The site on YgiN, a bacterial quinol monooxygenase, poses a problem of mixed chemistry. Arginines and acidic residues lie among hydrophobic side chains, spread over loops, strands and helices. A binder must cover the greasy parts without burying a charge that has no partner.

Target sequence: MKDETKSSGVATTPSPGPTPDPAPSPGEHPHRGVRVSGRDGAEGPKAFYIHIEALPGKEDQVVRMLEDILGCVEEEPATGPWYAVRYSQTTFGIFEVFPDLAGRQAHVEGGGGDIFRDVERMNALLAYPAHVHRLDVLMSKEVFARR

Starting antibody Fv: VH: QVQLQQSGAELVKPGASVKLSCKASGYDITEEAIYWVKQRPGQGLEWIGEIIEDLRYTNFNEKFKSKATLTVDKSSSTAYMQLSSLTSEDSAVYYCTRGEYFDYWGQGTLVTVSA VL: DIQMTQSPASLSVSVGETVTITCRASENIYKELAWYQQKQGKSPQLLVYAASNLADGVPSRFSGSGSGTQYSLKINSLQSEDFGSYYCQHGARLPLTFGGGTKLEIK

All structures and effects on binding described here come from computational prediction, not from laboratory measurement. Residues are numbered sequentially along each chain. Those labelled VH or VL belong to the antibody, and the others to the target. The reference is the best design so far, initially the starting Fv.

## VH 56 and VL 94

Q: Imagine a variant with leucine in place of VH Arg56 and arginine in place of VL Leu94. How would its affinity compare with the reference's?

A: Its predicted affinity is higher. In CDR-H2, VH Leu56 gives up the arginine's salt bridge to Glu109, but still lies against Glu109 and Arg117 and adds Val108. Removing a positive charge beside Arg117 may help. In CDR-L3, VL Arg94 keeps the backbone hydrogen bond to Pro30, loses His31 and brings a like charge near Arg32, which is no obvious advantage. The antibody also shifts, and neither mutation can be credited alone. Both are carried forward.

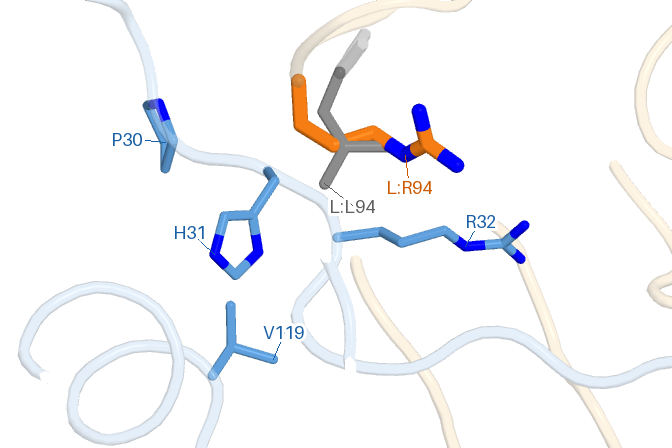
Arginine in place of VL Leu94 near Pro30, His31 and Arg32, with the old side chain gray, the new one orange and target residues blue. The close-ups each come from a single predicted structure, whose polar contacts are dashed; the text counts only contacts that most of the models share.

## VH 101

Q: If aspartate were put in place of VH Tyr101, would binding suffer?

A: Yes, predicted binding suffers badly. This CDR-H3 tyrosine has no consistent contact with the target, and the aspartate only grazes Lys2 as the antibody repositions. The contacts do not explain the loss, though the ring may support the antibody's own structure. The reference stands.

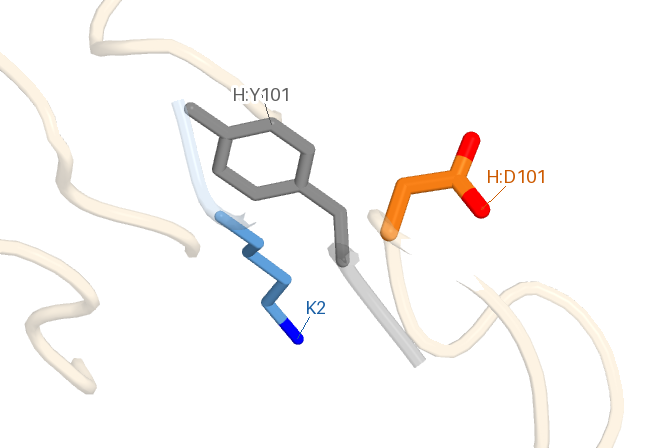
Aspartate in place of VH Tyr101, with target Lys2 and the old binder laid onto the new pose.

## VH 56

Q: Is a variant with proline in place of VH Leu56 a stronger or weaker binder than the reference?

A: Much weaker, by prediction. The leucine rests against Val108, Glu109 and Arg117, whereas the proline variant cannot be placed reliably on the target. Proline restricts the backbone and lacks an amide hydrogen, so it may distort CDR-H2. The leucine stays.

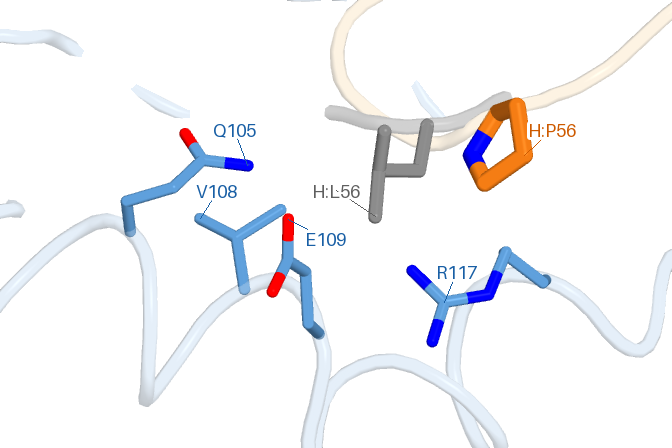
Proline in place of VH Leu56, with target Gln105, Val108, Glu109 and Arg117.

## VH 30, 31 and 57

Q: Do tyrosine in place of VH Thr30, aspartate in place of VH Glu31 and tryptophan in place of VH Tyr57 bring about stronger binding?

A: No, predicted binding weakens sharply. In the reference, both CDR-H1 residues make backbone hydrogen bonds to Arg134, and VH Glu31 also reaches Arg39 and the backbone of Asp40. VH Tyr57 hydrogen-bonds to the backbone of Arg32 and touches Val34. A shorter acid or bulkier rings could upset these fits, but the variant has no dependable binding geometry to show which. None is kept.

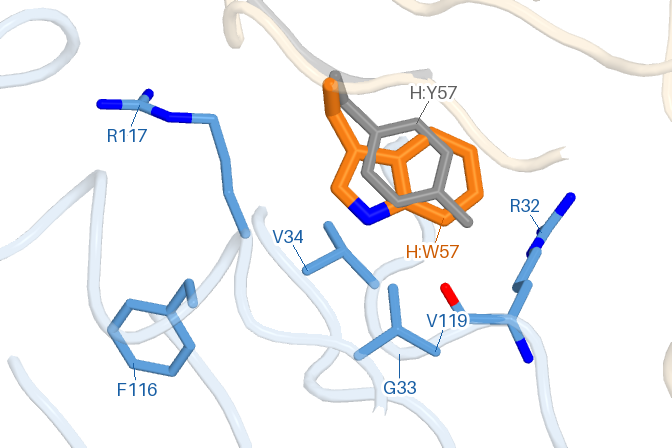
Tryptophan in place of VH Tyr57, with target residues including Arg32, Val34 and Arg117.

## VL 27

Q: Does tyrosine in place of VL Glu27 rate as better, worse or a tie?

A: Better, in the prediction. The CDR-L1 glutamate hydrogen-bonds to His29, while the tyrosine lies against that histidine, with some movement of the antibody. A broad aromatic face may suit this loop better than an exposed hydrogen bond that competes with water. This variant becomes the reference.

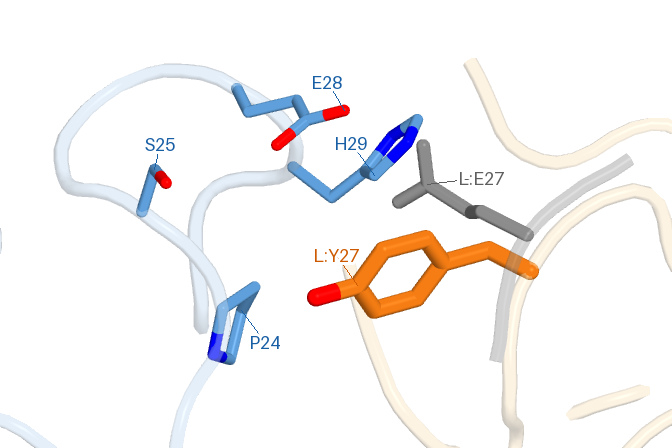
Tyrosine in place of VL Glu27, with target Pro24, Ser25, Glu28 and His29.

## VH 57

Q: Suppose the only difference from the reference is leucine in place of VH Tyr57. How does affinity compare?

A: Computed affinity is far lower. Leucine keeps Val34 and reaches Arg117, but has no hydroxyl for the hydrogen bond to the backbone of Arg32. As the antibody resettles, VH Asn59 and VL Gly91 form hydrogen bonds with Arg32, while VH Tyr35 loses its own and VH Glu31 leaves Arg39. The tyrosine probably helps set the orientation of the interface, and it is retained.

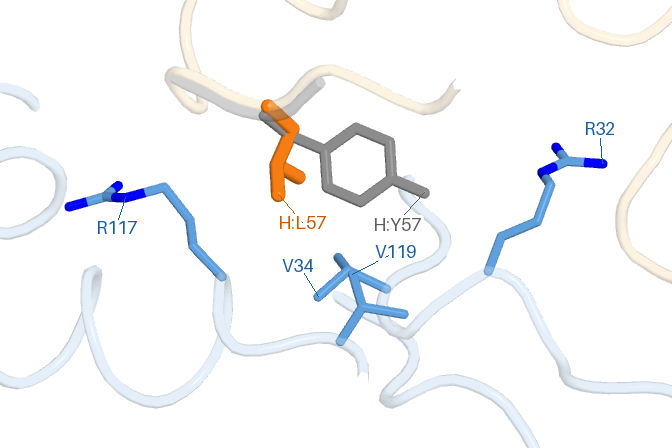
Leucine in place of VH Tyr57, with target Arg32, Val34, Arg117 and Val119.

## VH 30, 55 and 56

Q: With asparagine in place of VH Thr30, serine in place of VH Leu55 and arginine in place of VH Leu56, would binding suffer?

A: Yes, a large loss is predicted, and the model finds no trustworthy arrangement of the complex. VH Thr30 only brushes Arg134 in the reference, but the leucines cover Val36, Val108, Glu109 and Arg117. Making both polar plausibly strips CDR-H2 of its hydrophobic hold. The starting design tolerates arginine at VH 56, so serine is a suspect, though it is not tested alone. The reference is unchanged.

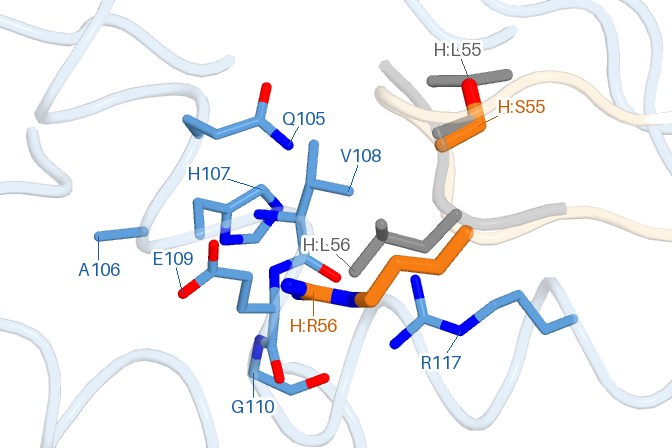
Serine in place of VH Leu55 and arginine in place of VH Leu56, laid onto the earlier design's pose near target Val108, Glu109 and Arg117.

## VH 53 and VL 30

Q: Do tryptophan in place of VH Glu53 and glutamate in place of VL Tyr30 make a stronger or weaker binder?

A: A far weaker one is predicted. VH Glu53 skims Gln105 and VL Tyr30 leans on Asp21, while neither replacement holds a lasting contact. The antibody moves, and new contacts from neighboring CDR-H2 residues to Gln105, Phe48 and Val119 do not compensate. Repulsion between the new glutamate and Asp21 is possible, as is crowding by tryptophan. Both mutations are dropped.

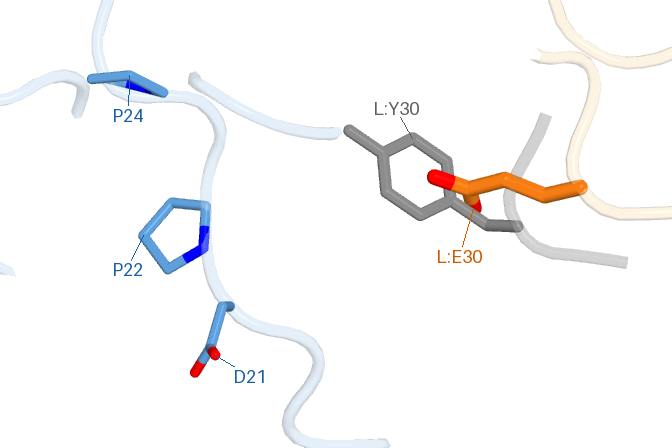
Glutamate in place of VL Tyr30, with target Asp21, Pro22 and Pro24.

## VH 55, VH 58 and VL 30

Q: Does binding strengthen with phenylalanine in place of VH Leu55, lysine in place of VH Thr58 and asparagine in place of VL Tyr30?

A: Yes, stronger binding is predicted. Where leucine touches Val36, phenylalanine fills a largely hydrophobic pocket lined by Val34, Val36, Phe48, Val108, Phe116, Arg117 and Val132, keeping the backbone hydrogen bond to Arg117. In the adjusted complex, VH Asp54 gains a backbone hydrogen bond to Gln105, although VH Arg98 nears the like charge of Arg39.

VH 58 has no stable contact before or after, and VL Asn30 hardly reaches Asp21. The ring is thus the likeliest source of the gain, but it is not isolated. All three mutations enter the reference.

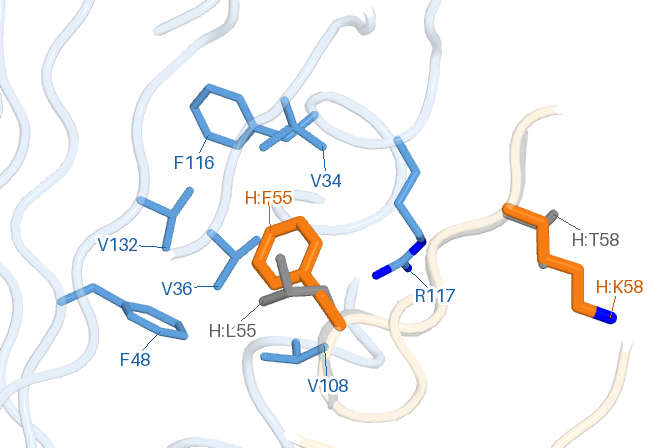
Phenylalanine in place of VH Leu55 and lysine in place of VH Thr58, with target residues including Val36, Phe48, Phe116 and Val132.

## VH 30

Q: Is leucine in place of VH Thr30 better, worse or a tie?

A: A predicted tie. A glancing contact with Arg134 becomes a backbone hydrogen bond, while VH Glu31 loses its hydrogen bond to Asp40, its unfavorable closeness to that acid and its packing against Arg134. These changes may cancel. Threonine remains.

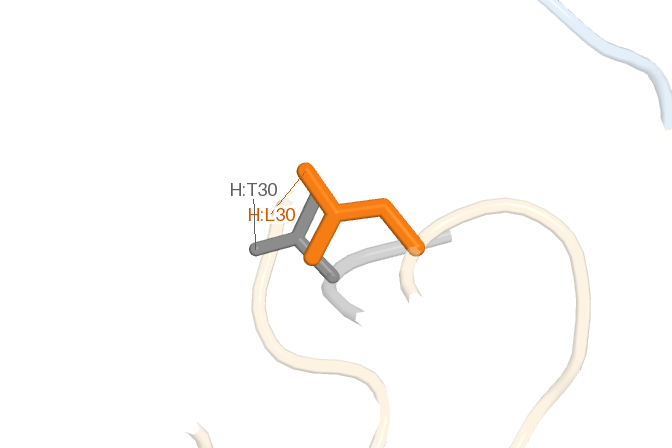
Leucine in place of VH Thr30, with no target residue near enough to be drawn.

## VH 59

Q: Imagine tyrosine in place of VH Asn59. How would affinity compare with the reference's?

A: Predicted affinity is roughly unchanged. The asparagine just reaches Arg32, whereas the tyrosine sits against Val119. There seems to be room for a ring, but this added contact apparently earns little. The mutation is not adopted.

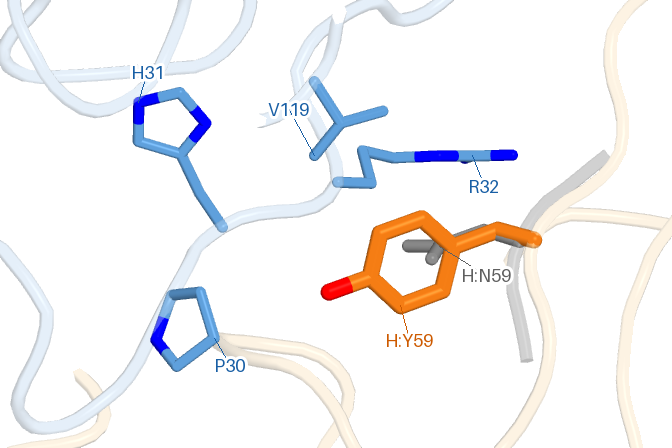
Tyrosine in place of VH Asn59, with target Pro30, His31, Arg32 and Val119.

## VH 57 and VL 94

Q: If leucine were put in place of VH Tyr57 and serine in place of VL Arg94, would binding suffer?

A: Yes, modelled binding suffers. VH Leu57 again touches Val34 and Arg117 without bonding to the backbone of Arg32. VL Ser94 preserves the backbone bond to Pro30 and removes the like charge beside Arg32. Other VH residues close around Arg32, but VH Glu31 loses its packing against Arg39 and Arg134. The missing tyrosine probably drives the loss, given its earlier result. The reference holds.

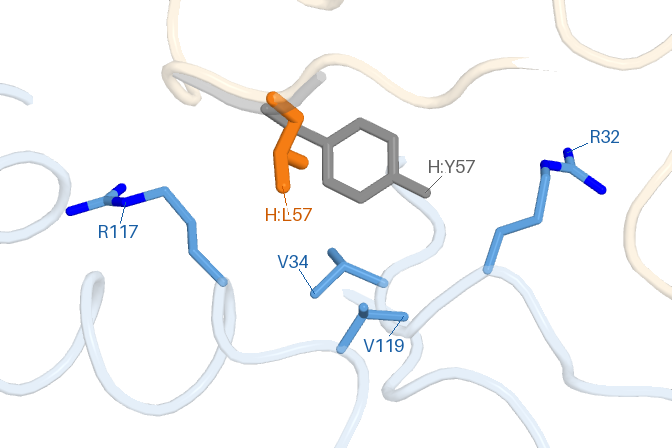
Leucine in place of VH Tyr57, with target Arg32, Val34, Arg117 and Val119.

## VH 31 and 56

Q: Is the variant with serine in place of VH Glu31 and threonine in place of VH Leu56 stronger or weaker?

A: Far weaker, as predicted. In the reference, the glutamate spans Arg39, Asp40 and Arg134, and the leucine meets Glu109 and Arg117. Both replacements are shorter and may fail to reach, but the variant's placement is too uncertain to apportion blame. Neither is carried forward.

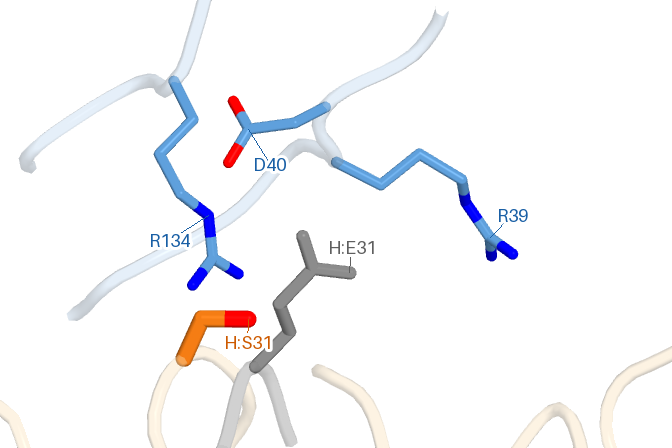
Serine in place of VH Glu31, with target Arg39, Asp40 and Arg134.

## VH 31 and 55

Q: Do lysine in place of VH Glu31 and leucine in place of VH Phe55 bring about stronger binding?

A: No, binding is expected to weaken. The lysine forms a salt bridge with Asp40, but loses Arg39 and sits near the positive charges of Arg104 and Arg134. The leucine keeps only Val36 and the backbone bond to Arg117, vacating most of the pocket. The antibody also shifts, drawing VL Arg94 off Arg32. Either mutation could account for the loss, and neither is kept.

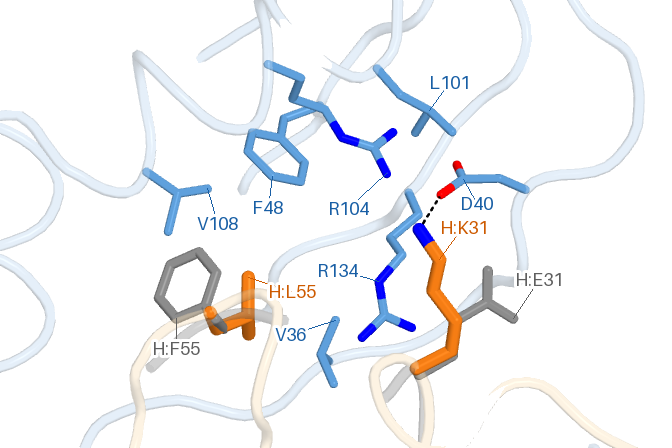
Leucine in place of VH Phe55 and lysine in place of VH Glu31, with target residues including Val36, Asp40, Phe48 and Arg134.

## What the predictions favor

The best design carries VH Phe55, Leu56 and Lys58 with VL Tyr27, Asn30 and Arg94. It is predicted to bind far better than the starting Fv, with a confidently modelled interface.

Final sequence: VH: QVQLQQSGAELVKPGASVKLSCKASGYDITEEAIYWVKQRPGQGLEWIGEIIEDFLYKNFNEKFKSKATLTVDKSSSTAYMQLSSLTSEDSAVYYCTRGEYFDYWGQGTLVTVSA VL: DIQMTQSPASLSVSVGETVTITCRASYNINKELAWYQQKQGKSPQLLVYAASNLADGVPSRFSGSGSGTQYSLKINSLQSEDFGSYYCQHGARRPLTFGGGTKLEIK

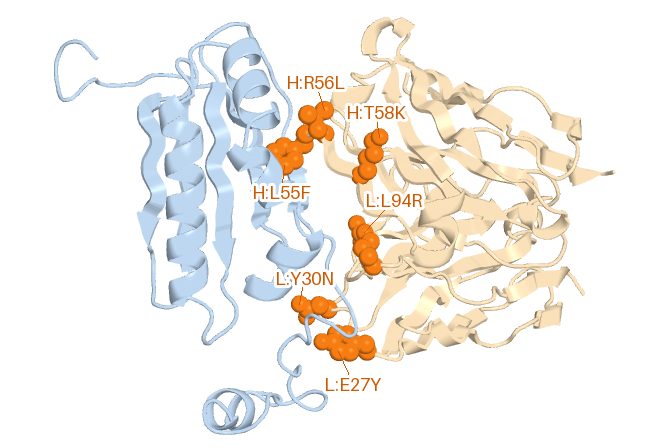
The whole final complex, with the target pale blue, the binder pale orange and side chains that differ from the start as orange spheres.

The predictions favor an interface centered on CDR-H2: phenylalanine at VH 55 for the hydrophobic pocket, leucine at VH 56 against Glu109 and Arg117, and tyrosine at VH 57 to reach both Val34 and the backbone of Arg32. The preferences at VH 55 and 56 rest largely on combined mutations.

Around this core, acids meet the target's arginines. VH Glu31 lies against Arg39 and Arg134, while VH Glu50, Asp54 and Glu100 form salt bridges with Arg32, Arg134 and Arg35, respectively, though those bridges are not tested directly. The light chain holds the loop from His29 to Arg32 through an aromatic ring at VL 27, the contacts of VL Arg93 and the backbone of VL 94.

The clearest things to avoid are proline at VH 56, leucine at VH 57 and aspartate at VH 101, even though the tyrosine there makes no steady target contact. Replacing VH Glu31 or putting serine at VH 55 also looks risky, but only in combinations. Extra hydrophobic bulk at VH 30 or 59 brings no predicted gain.